The binder covers a patch of helices, strand edges and loops on a PIN domain-containing protein from Verrucomicrobiales, a surface that mixes aromatic and aliphatic side chains with acidic ones. It is a helical minibinder of 82 residues. All structures and binding outcomes here are computed, with no laboratory measurements behind them.

Target sequence: MFVILDTNHYREMLLGTPLGDGLTARMQEREADVFTSIVTVQEITQGWTSEINRRKSGRDQIKAYAQFENAIHDFADITILPFDQEAAEEFHRLEKLRIRIGTMDLKIAAIASSHDALLLSRNLVDFQQVPGLRVENWLD

Starting binder: NYVFKSKEDRIEAKQSAHAMMSEMLRFKKKLRQSGLSLEDKIKGLEALAEELEKEAEEYGPEFVEQLKQAYERALYRLKNGQ

A model of the two together, with the target as the first chain:
């Protein structure tokens, strides 16, 4: 089973919360091959750069930079799916359907569809608008 | 010269190749956490990579090359304690 994590699923898995432990157990039960997308990596990275910039320059940024460094190291332990030619073609196809979700979410959907993958997300309302996309919430 | 029969066959090949890359990463992590010598860790990683690259031949040279690159990256990280 080919599974792609969005930001929420990825974070819960890494943090090993009770929800994350349940997610990991379900992945093992389903014998899932687990991935994330480069767009999810982009979203996480943008979140950390924003958090760093929110702090006063200097000592108040030490902890945020350390957390960002840990996040970069964590990406080395998961296979990250690219925004390749097939994903770009699928993205343009989906754009023509005028689906009203954010551009980054539409790119995630395009990557998932180009792999015929199951997307794991809490945002079922948005992703269920995408025709042919398989999406489930394994956290709740 | 390599040509996929259909879009669906290319999708399956991509899935298989990325699953193989994921398997290599998991194995590298297991080796890093083991008590094996560096030389034995390298031998183990190389043996898995050779097996996966052979299996990937049925999916075409693009994916064989991607697996070779994934192996080189995993090897570099293993040698540097990562």
């Amino acid at each position: 089973m080919f599974v792609i994590l969005d930001t929420n699923h990825y974070r819960e898995m890494l943090l090993g919360t009770p929800l994350g432990d349940g997610l990991t157990a379900r992945m093992q039960e389903r014998e899932a091959d687990v991935f994330t997308s480069i767009v999810t990596v982009q979203e996480i990275t943008q979140g950390w750069t924003s958090e760093i910039n929110r702090r006063k320059s200097g000592r108040d940024q030490i902890k945020a930079y350390a957390q960002f460094e840990n996040a970069i190291h964590d990406f080395a332990d998961i296979t990250i799916l690219p925004f390749d030619q097939e994903a770009a073609e699928e993205f343009h196809r989906l754009e023509k359907l005028r689906i009203r979700i954010g551009t980054m979410d539409l790119k995630i959907a395009a990557i998932a569809s180009s792999h015929d993958a199951l997307l794991l997300s809490r945002n079922l309302v948005d992703f269920q608008q995408v025709p042919g996309l398989r999406v489930e919430n394994w956290l709740d | 010269n390599y040509v996929f029969k259909s879009k669906e066959d290319r999708i399956e090949a991509k899935q298989s190749a990325h699953a193989m890359m994921s398997e290599m990463l998991r194995f590298k992590k297991k080796l890093r956490q083991s008590g094996l010598s560096l030389e034995d860790k390298i031998k183990g990683l190389e043996a898995l990579a050779e097996e996966l690259e052979k299996e990937a031949e049925e999916y075409g040279p693009e994916f064989v090359e991607q697996l070779k690159q994934a192996y080189e990256r995993a090897l570099y990280r293993l040698k540097n304690g990562q």

At the start, the binder's first helix lies across the target from Glu86 to Ile78, while its third helix touches the target's Ala76. Every swap is made in the binder, and each variant is built on and compared with the best design so far.

## Round 1: positions 10 and 11

What does Arg10Lys/Ile11Leu do to affinity?

Prediction: affinity decreases. Arg10 forms a salt bridge with the target's Glu86, and Ile11 rests against its His115. The variant has no reliable modelled pose, although both swaps are conservative. Lysine's shorter reach or leucine's different branching could be responsible. Neither is kept.

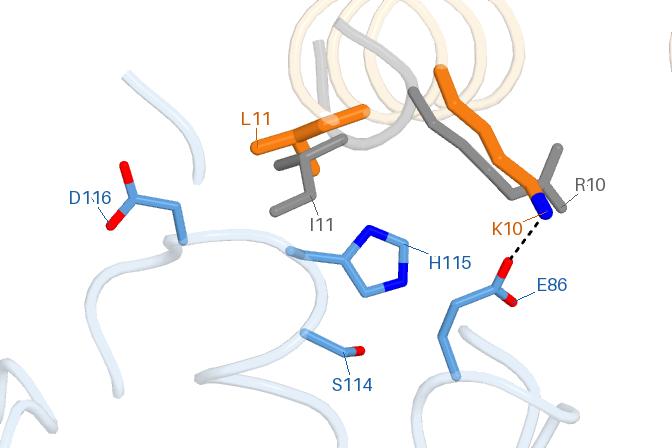
Arg10Lys/Ile11Leu near the target's Glu86 and His115, with old side chains gray, new ones orange and target residues blue. Each close-up shows one of several predicted models, with close polar atoms joined by dashes; only those that persist from model to model count as bonds in the text.

## Round 2: positions 15 and 22

Where does Gln15Arg/Ser22Asn rank?

Prediction: above the starting design. Like glutamine, Arg15 touches the target's Phe2 and hydrogen-bonds to the His115 backbone. It adds packing on His115 and a bond to the Asp116 backbone, despite nearing the target's positive Arg134. Asn22 keeps serine's contact with Phe35 and adds hydrogen bonds to Thr79 and the Val34 backbone.

Elsewhere, binder His18 gains a hydrogen bond to His115, and binder Arg26 a salt bridge with Asp33. The richer polar network probably helps, and both swaps carry forward.

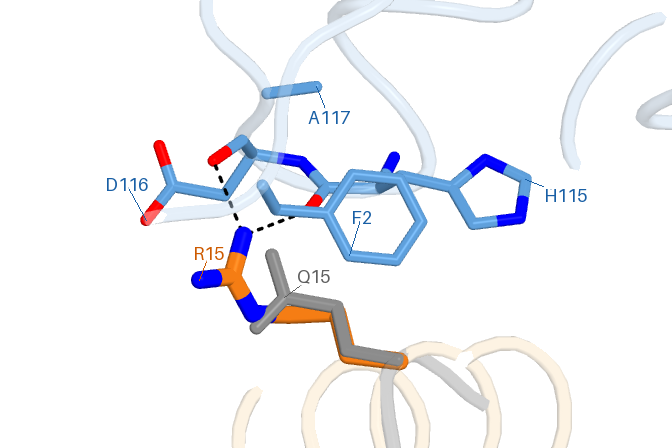
Gln15Arg beside the target's Phe2, His115 and Asp116.

## Round 3: positions 15 and 21

What is the net effect of Arg15His/Met21Tyr?

Prediction: a large net loss in binding. No dependable pose emerges. Histidine may be too short and rigid for arginine's backbone bonds, or tyrosine too bulky where Met21 meets the target's Thr79. Both are dropped.

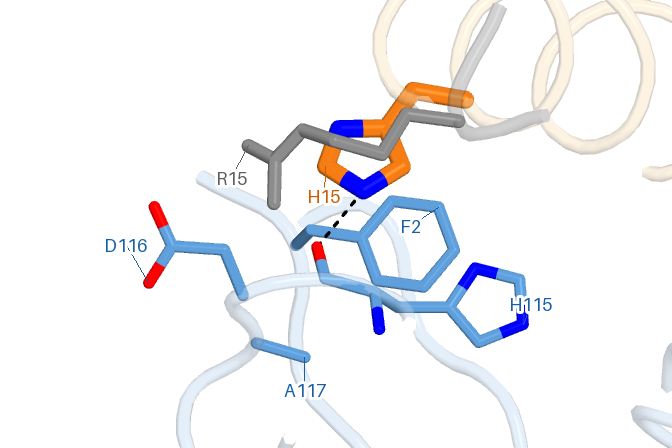
Arg15His beside the target's Phe2, His115 and Asp116.

## Round 4: positions 10 and 18

What should we expect from Arg10Gln/His18Asn?

Prediction: it is expected to diminish binding greatly. The variant's placement is uncertain, so its contacts are unknown. Neutral glutamine cannot form Arg10's salt bridge, and asparagine offers less surface than His18 to the target's Phe2, Phe35 and Leu81. The pair is discarded.

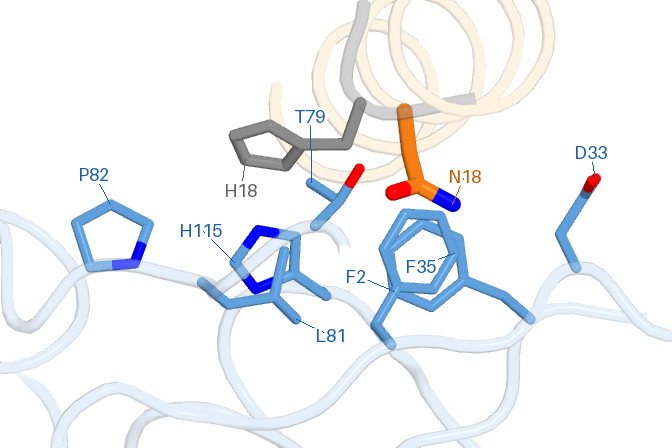
His18Asn, laid onto the earlier design's pose, near the target's Phe2, Phe35, Leu81 and His115.

## Round 5: positions 14 and 15

Does Lys14Ala/Arg15Glu help or hurt?

Prediction: it hurts badly, leaving no trustworthy pose. Alanine cannot replace Lys14's salt bridges with the target's Asp84 and Glu86. Glutamate at 15 cannot donate hydrogen bonds to backbone oxygens, and it brings negative charge toward the target's Asp116. Either could be costly, and neither stays.

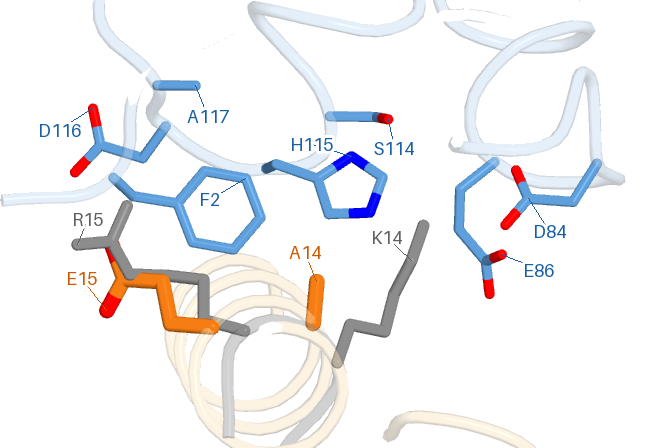
Lys14Ala/Arg15Glu, laid onto the earlier design's pose, near the target's Asp84, Glu86, His115 and Asp116.

## Round 6: position 21

How does binding shift, if at all, with Met21Glu?

Prediction: it shifts upward. Methionine and glutamate both lie against the target's Thr79, so the contacts do not explain the gain. Glu21 joins the best design so far.

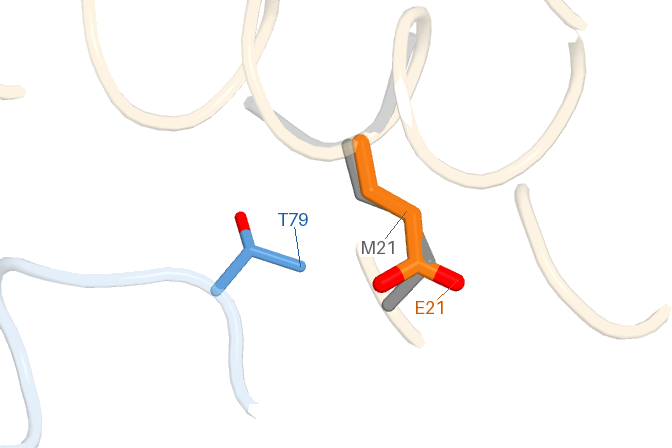
Met21Glu beside the target's Thr79.

## Round 7: position 18

How does His18Asn alone affect affinity?

Prediction: affinity decreases. Asparagine still touches the target's Phe2, Phe35 and Leu81 and hydrogen-bonds to His115, but no longer packs against that histidine. A small polar amide probably covers this hydrophobic patch less well than a ring. His18 stays.

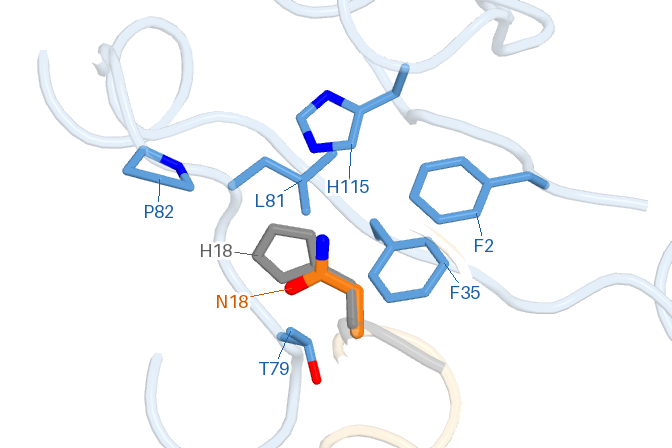
His18Asn among the target's Phe2, Phe35, Leu81 and His115.

## Round 8: positions 19 and 28

How does Ala19Ile/Lys28Leu rank against the best design so far?

Prediction: far above it. Ala19 only grazes the target's Asp33 and Phe35, whereas isoleucine packs against Phe2 and Asp33, plausibly filling spare room. Lys28 brushes the target's Ala76 and Asp77, and leucine makes no lasting contact.

Binder Arg77 also gains a hydrogen bond to the Ala76 backbone and a salt bridge with the target's Asp77, while binder Arg26 loses its bridge with Asp33. The swaps share the credit, and both are kept.

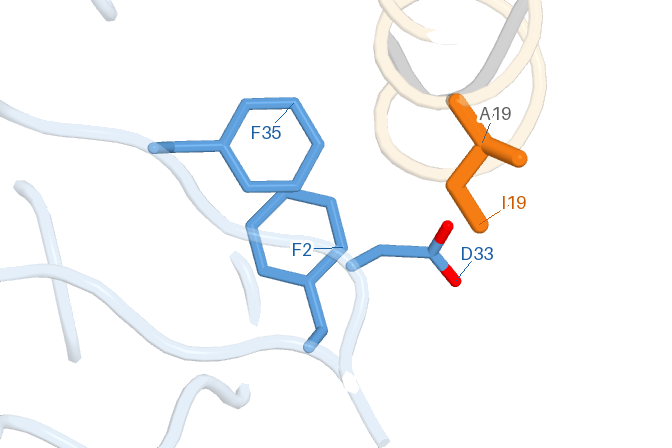
Ala19Ile beside the target's Phe2, Asp33 and Phe35.

## Round 9: position 18

What is the net result of His18Met?

Prediction: essentially no net effect on binding. Methionine covers the target's Phe2, Phe35 and Leu81 as histidine does, suggesting that enough packing surface matters more here than a ring. Binder Asn22 trades its bond to the Val34 backbone for packing on Thr79. His18 remains.

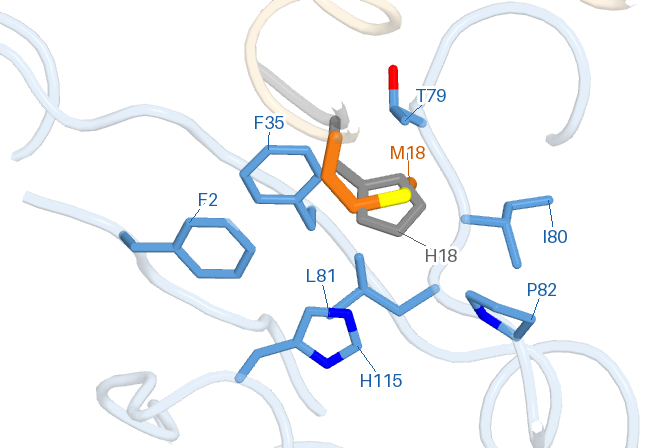
His18Met among the target's Phe2, Phe35 and Leu81.

## Round 10: positions 21 and 25

What is Glu21Gln/Leu25Gln likely to do?

Prediction: it is expected to diminish binding. Gln21 still touches the target's Thr79. Gln25 keeps leucine's contact with Ile78 and adds hydrogen bonds to Thr79 and its backbone, while binder His18 gains packing on His115. The contacts alone do not account for the loss. The new bonds may fail to repay the cost of burying an amide, or the charge at 21 may matter. Both swaps are dropped.

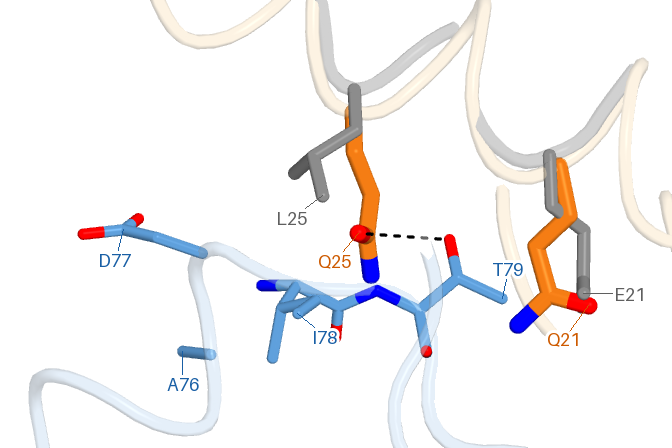
Glu21Gln/Leu25Gln beside the target's Ile78 and Thr79.

## Round 11: positions 15 and 19

Is Arg15Val/Ile19His a help or a hindrance?

Prediction: a severe hindrance, with no convincing pose. Valine's side chain cannot hydrogen-bond to the target's backbone, and histidine puts a polar ring where Ile19 meets the target's Phe2. Neither carries forward.

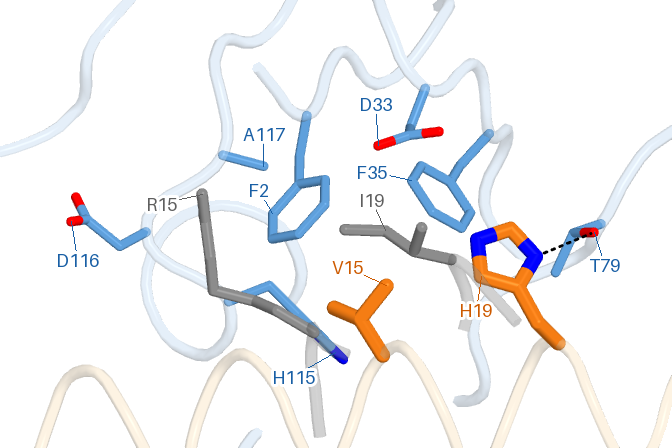
Arg15Val/Ile19His near the target's Phe2, Asp33, His115 and Asp116.

## Round 12: position 15

Does binding move with Arg15Leu?

Prediction: it shifts sharply downward. This single swap leaves the complex without a reliable pose. Leucine could in principle pack on the target's Phe2, but it offers no hydrogen bonds to the His115 and Asp116 backbone. Hydrophobic bulk appears insufficient here, and Arg15 stays.

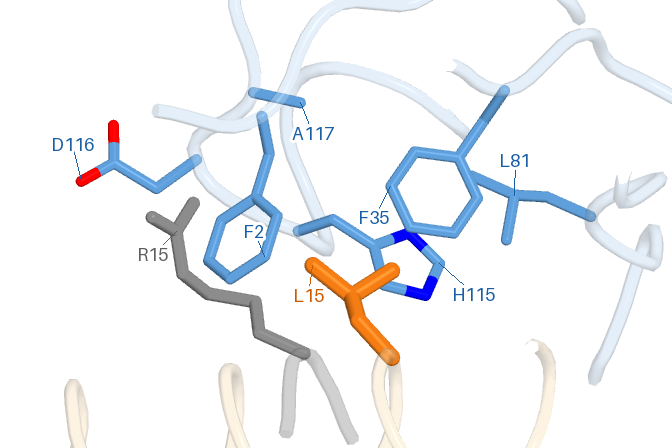
Arg15Leu near the target's Phe2, His115 and Asp116.

## Round 13: positions 10 and 21

What happens to affinity with Arg10Asn/Glu21Asp?

Prediction: affinity decreases. Both side chains get shorter. Asn10 loses the salt bridge and hardly reaches the target's Glu86, while Asp21 keeps its charge but only skims Thr79. Lost reach at either site could explain the drop, and the pair is set aside.

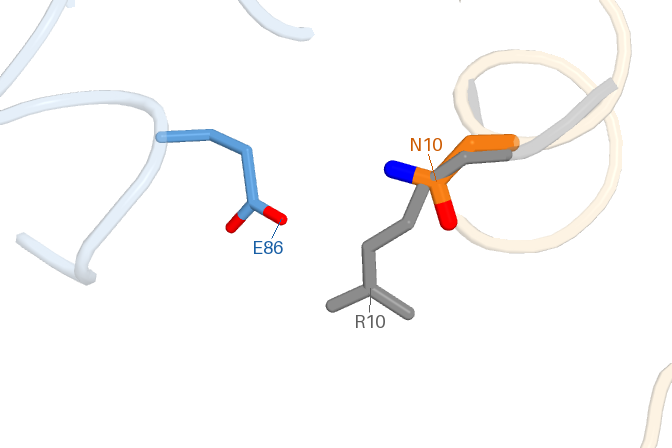
Arg10Asn beside the target's Glu86.

## Round 14: positions 11 and 77

Where does Ile11Ala/Arg77Lys stand?

Prediction: far below the best design so far. Ala11 gives up isoleucine's packing on the target's His115 and merely brushes Ser114. On the third helix, Lys77 keeps the bond to the target's Ala76 backbone but loses the packing there and the salt bridge with Asp77. Binder Arg15 also loses its bond to Asp116 and sits farther from Arg134. Both ends of the interface seem to loosen, and neither swap is kept.

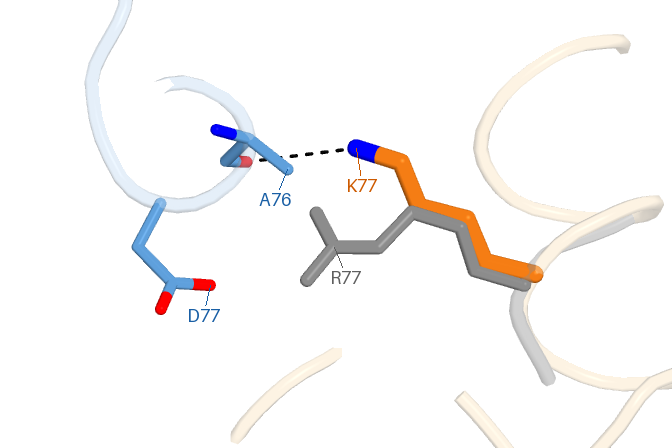
Arg77Lys beside the target's Ala76 and Asp77.

## Round 15: positions 14 and 25

On balance, what does Lys14Met/Leu25Arg do?

Prediction: a net loss in binding. Met14 touches the target's Glu86 and His115 but forfeits both salt bridges. Arg25 keeps the Ile78 contact and adds packing and a backbone hydrogen bond at the target's Asp77.

Binder His18 gains packing on Pro82 and His115, but binder Glu21 leaves Thr79, Arg32 loses its bridge with Asp77, and Arg77 its bond to Ala76. The lost polar contacts probably outweigh the gains. Both swaps are dropped.

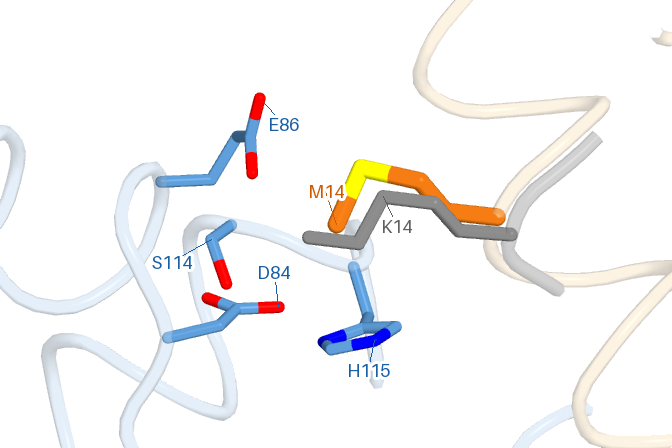
Lys14Met near the target's Asp84, Glu86 and His115.

## Round 16: positions 18 and 26

What is the expected effect of His18Tyr/Arg26Asp?

Prediction: it is expected to enhance binding. Tyrosine keeps the target's Phe2, Phe35 and Leu81 and extends to Pro82 and His115, while binder Lys14 and Arg15 stop packing on His115. Arg26 only grazes the target's Asp33, and aspartate makes no persistent contact. The larger ring is a plausible cause, though it is not tested alone. Both swaps carry forward.

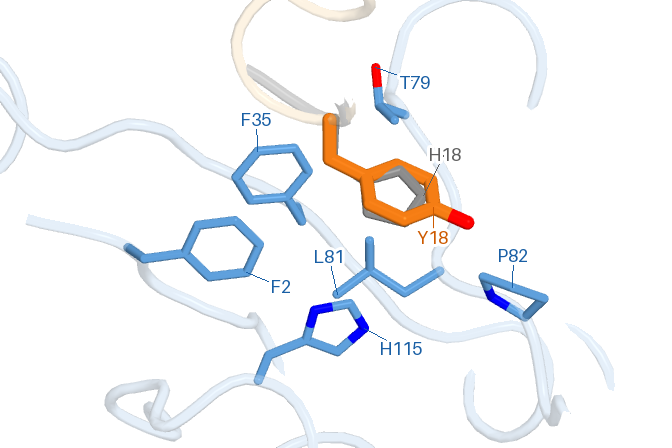
His18Tyr among the target's Phe2, Phe35, Leu81, Pro82 and His115.

## Round 17: positions 32 and 77

Does Arg32Lys/Arg77Lys help or hurt?

Prediction: it hurts. Both arginines form salt bridges with the target's Asp77, and neither lysine does. Lys32 has no stable contact, and Lys77 retains only the bond to the Ala76 backbone. The charges are unchanged, so arginine's reach and broad hydrogen-bonding tip probably matter. Both arginines stay.

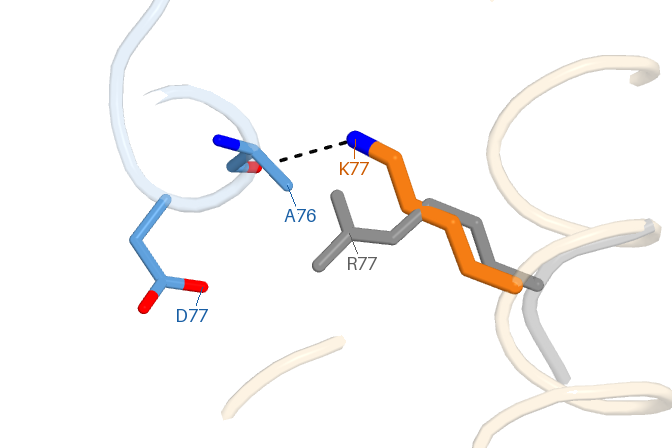
Arg77Lys beside the target's Ala76 and Asp77.

## Round 18: positions 11 and 15

Which way, if any, does binding shift with Ile11Val/Arg15Gln?

Prediction: it doesn't shift appreciably. Valine still packs on the target's His115. Glutamine keeps the Phe2 contact and the backbone bonds to His115 and Asp116, without placing a like charge near Arg134. Position 15 seems to need those bonds more than a positive charge. The best design so far is unchanged.

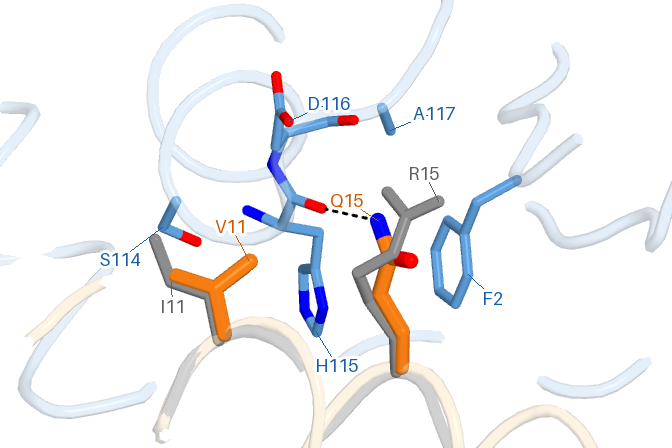
Ile11Val/Arg15Gln beside the target's Phe2, His115 and Asp116.

## The resulting design

The best design overall comes from round 16 and carries Gln15Arg/His18Tyr/Ala19Ile/Glu21 in place of methionine, along with Ser22Asn/Arg26Asp/Lys28Leu. It is predicted to bind far better than the start, with a confidently modelled interface.

Final binder: NYVFKSKEDRIEAKRSAYIMENEMLDFLKKLRQSGLSLEDKIKGLEALAEELEKEAEEYGPEFVEQLKQAYERALYRLKNGQ

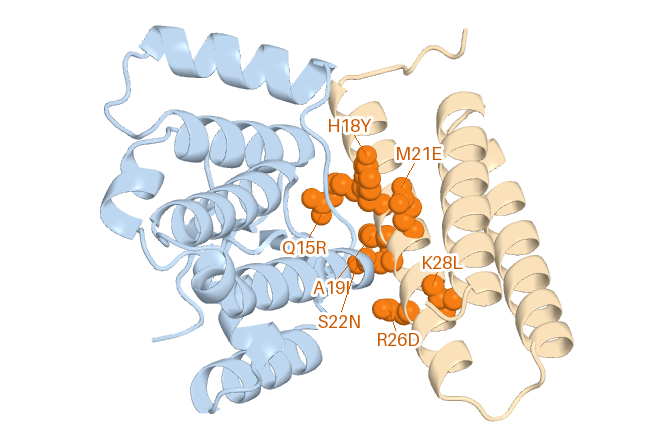
The final complex, with the target pale blue, the binder pale orange and side chains that differ from the start as orange spheres.

## What this target wants

The predictions favor a packed center between two charged ends. At the center, binder position 18 suits a sizeable side chain over the target's Phe2, Phe35 and Leu81: tyrosine features in the best design, histidine and methionine are comparable, and asparagine falls short. Position 15 suits a long, flexible hydrogen-bond donor, arginine or glutamine, facing the backbone at His115 and Asp116.

Around these, the favored designs have isoleucine or valine at 11, isoleucine at 19, leucine at 25, and Asn22 bonding to the target's Val34 and Thr79. Glutamate is preferred at 21, for reasons the contacts leave open.

At one end, binder Arg10 and Lys14 pair with the target's Glu86, and Lys14 also with Asp84. At the other, binder Arg32 and Arg77 pair with the target's Asp77, whose backbone also bonds to binder Lys29. The predictions argue against neutralizing these salt bridges, replacing their arginines with lysine, or putting a purely hydrophobic side chain at 15. Most swaps come in pairs, so the single-swap evidence at 15, 18 and 21 is the firmest.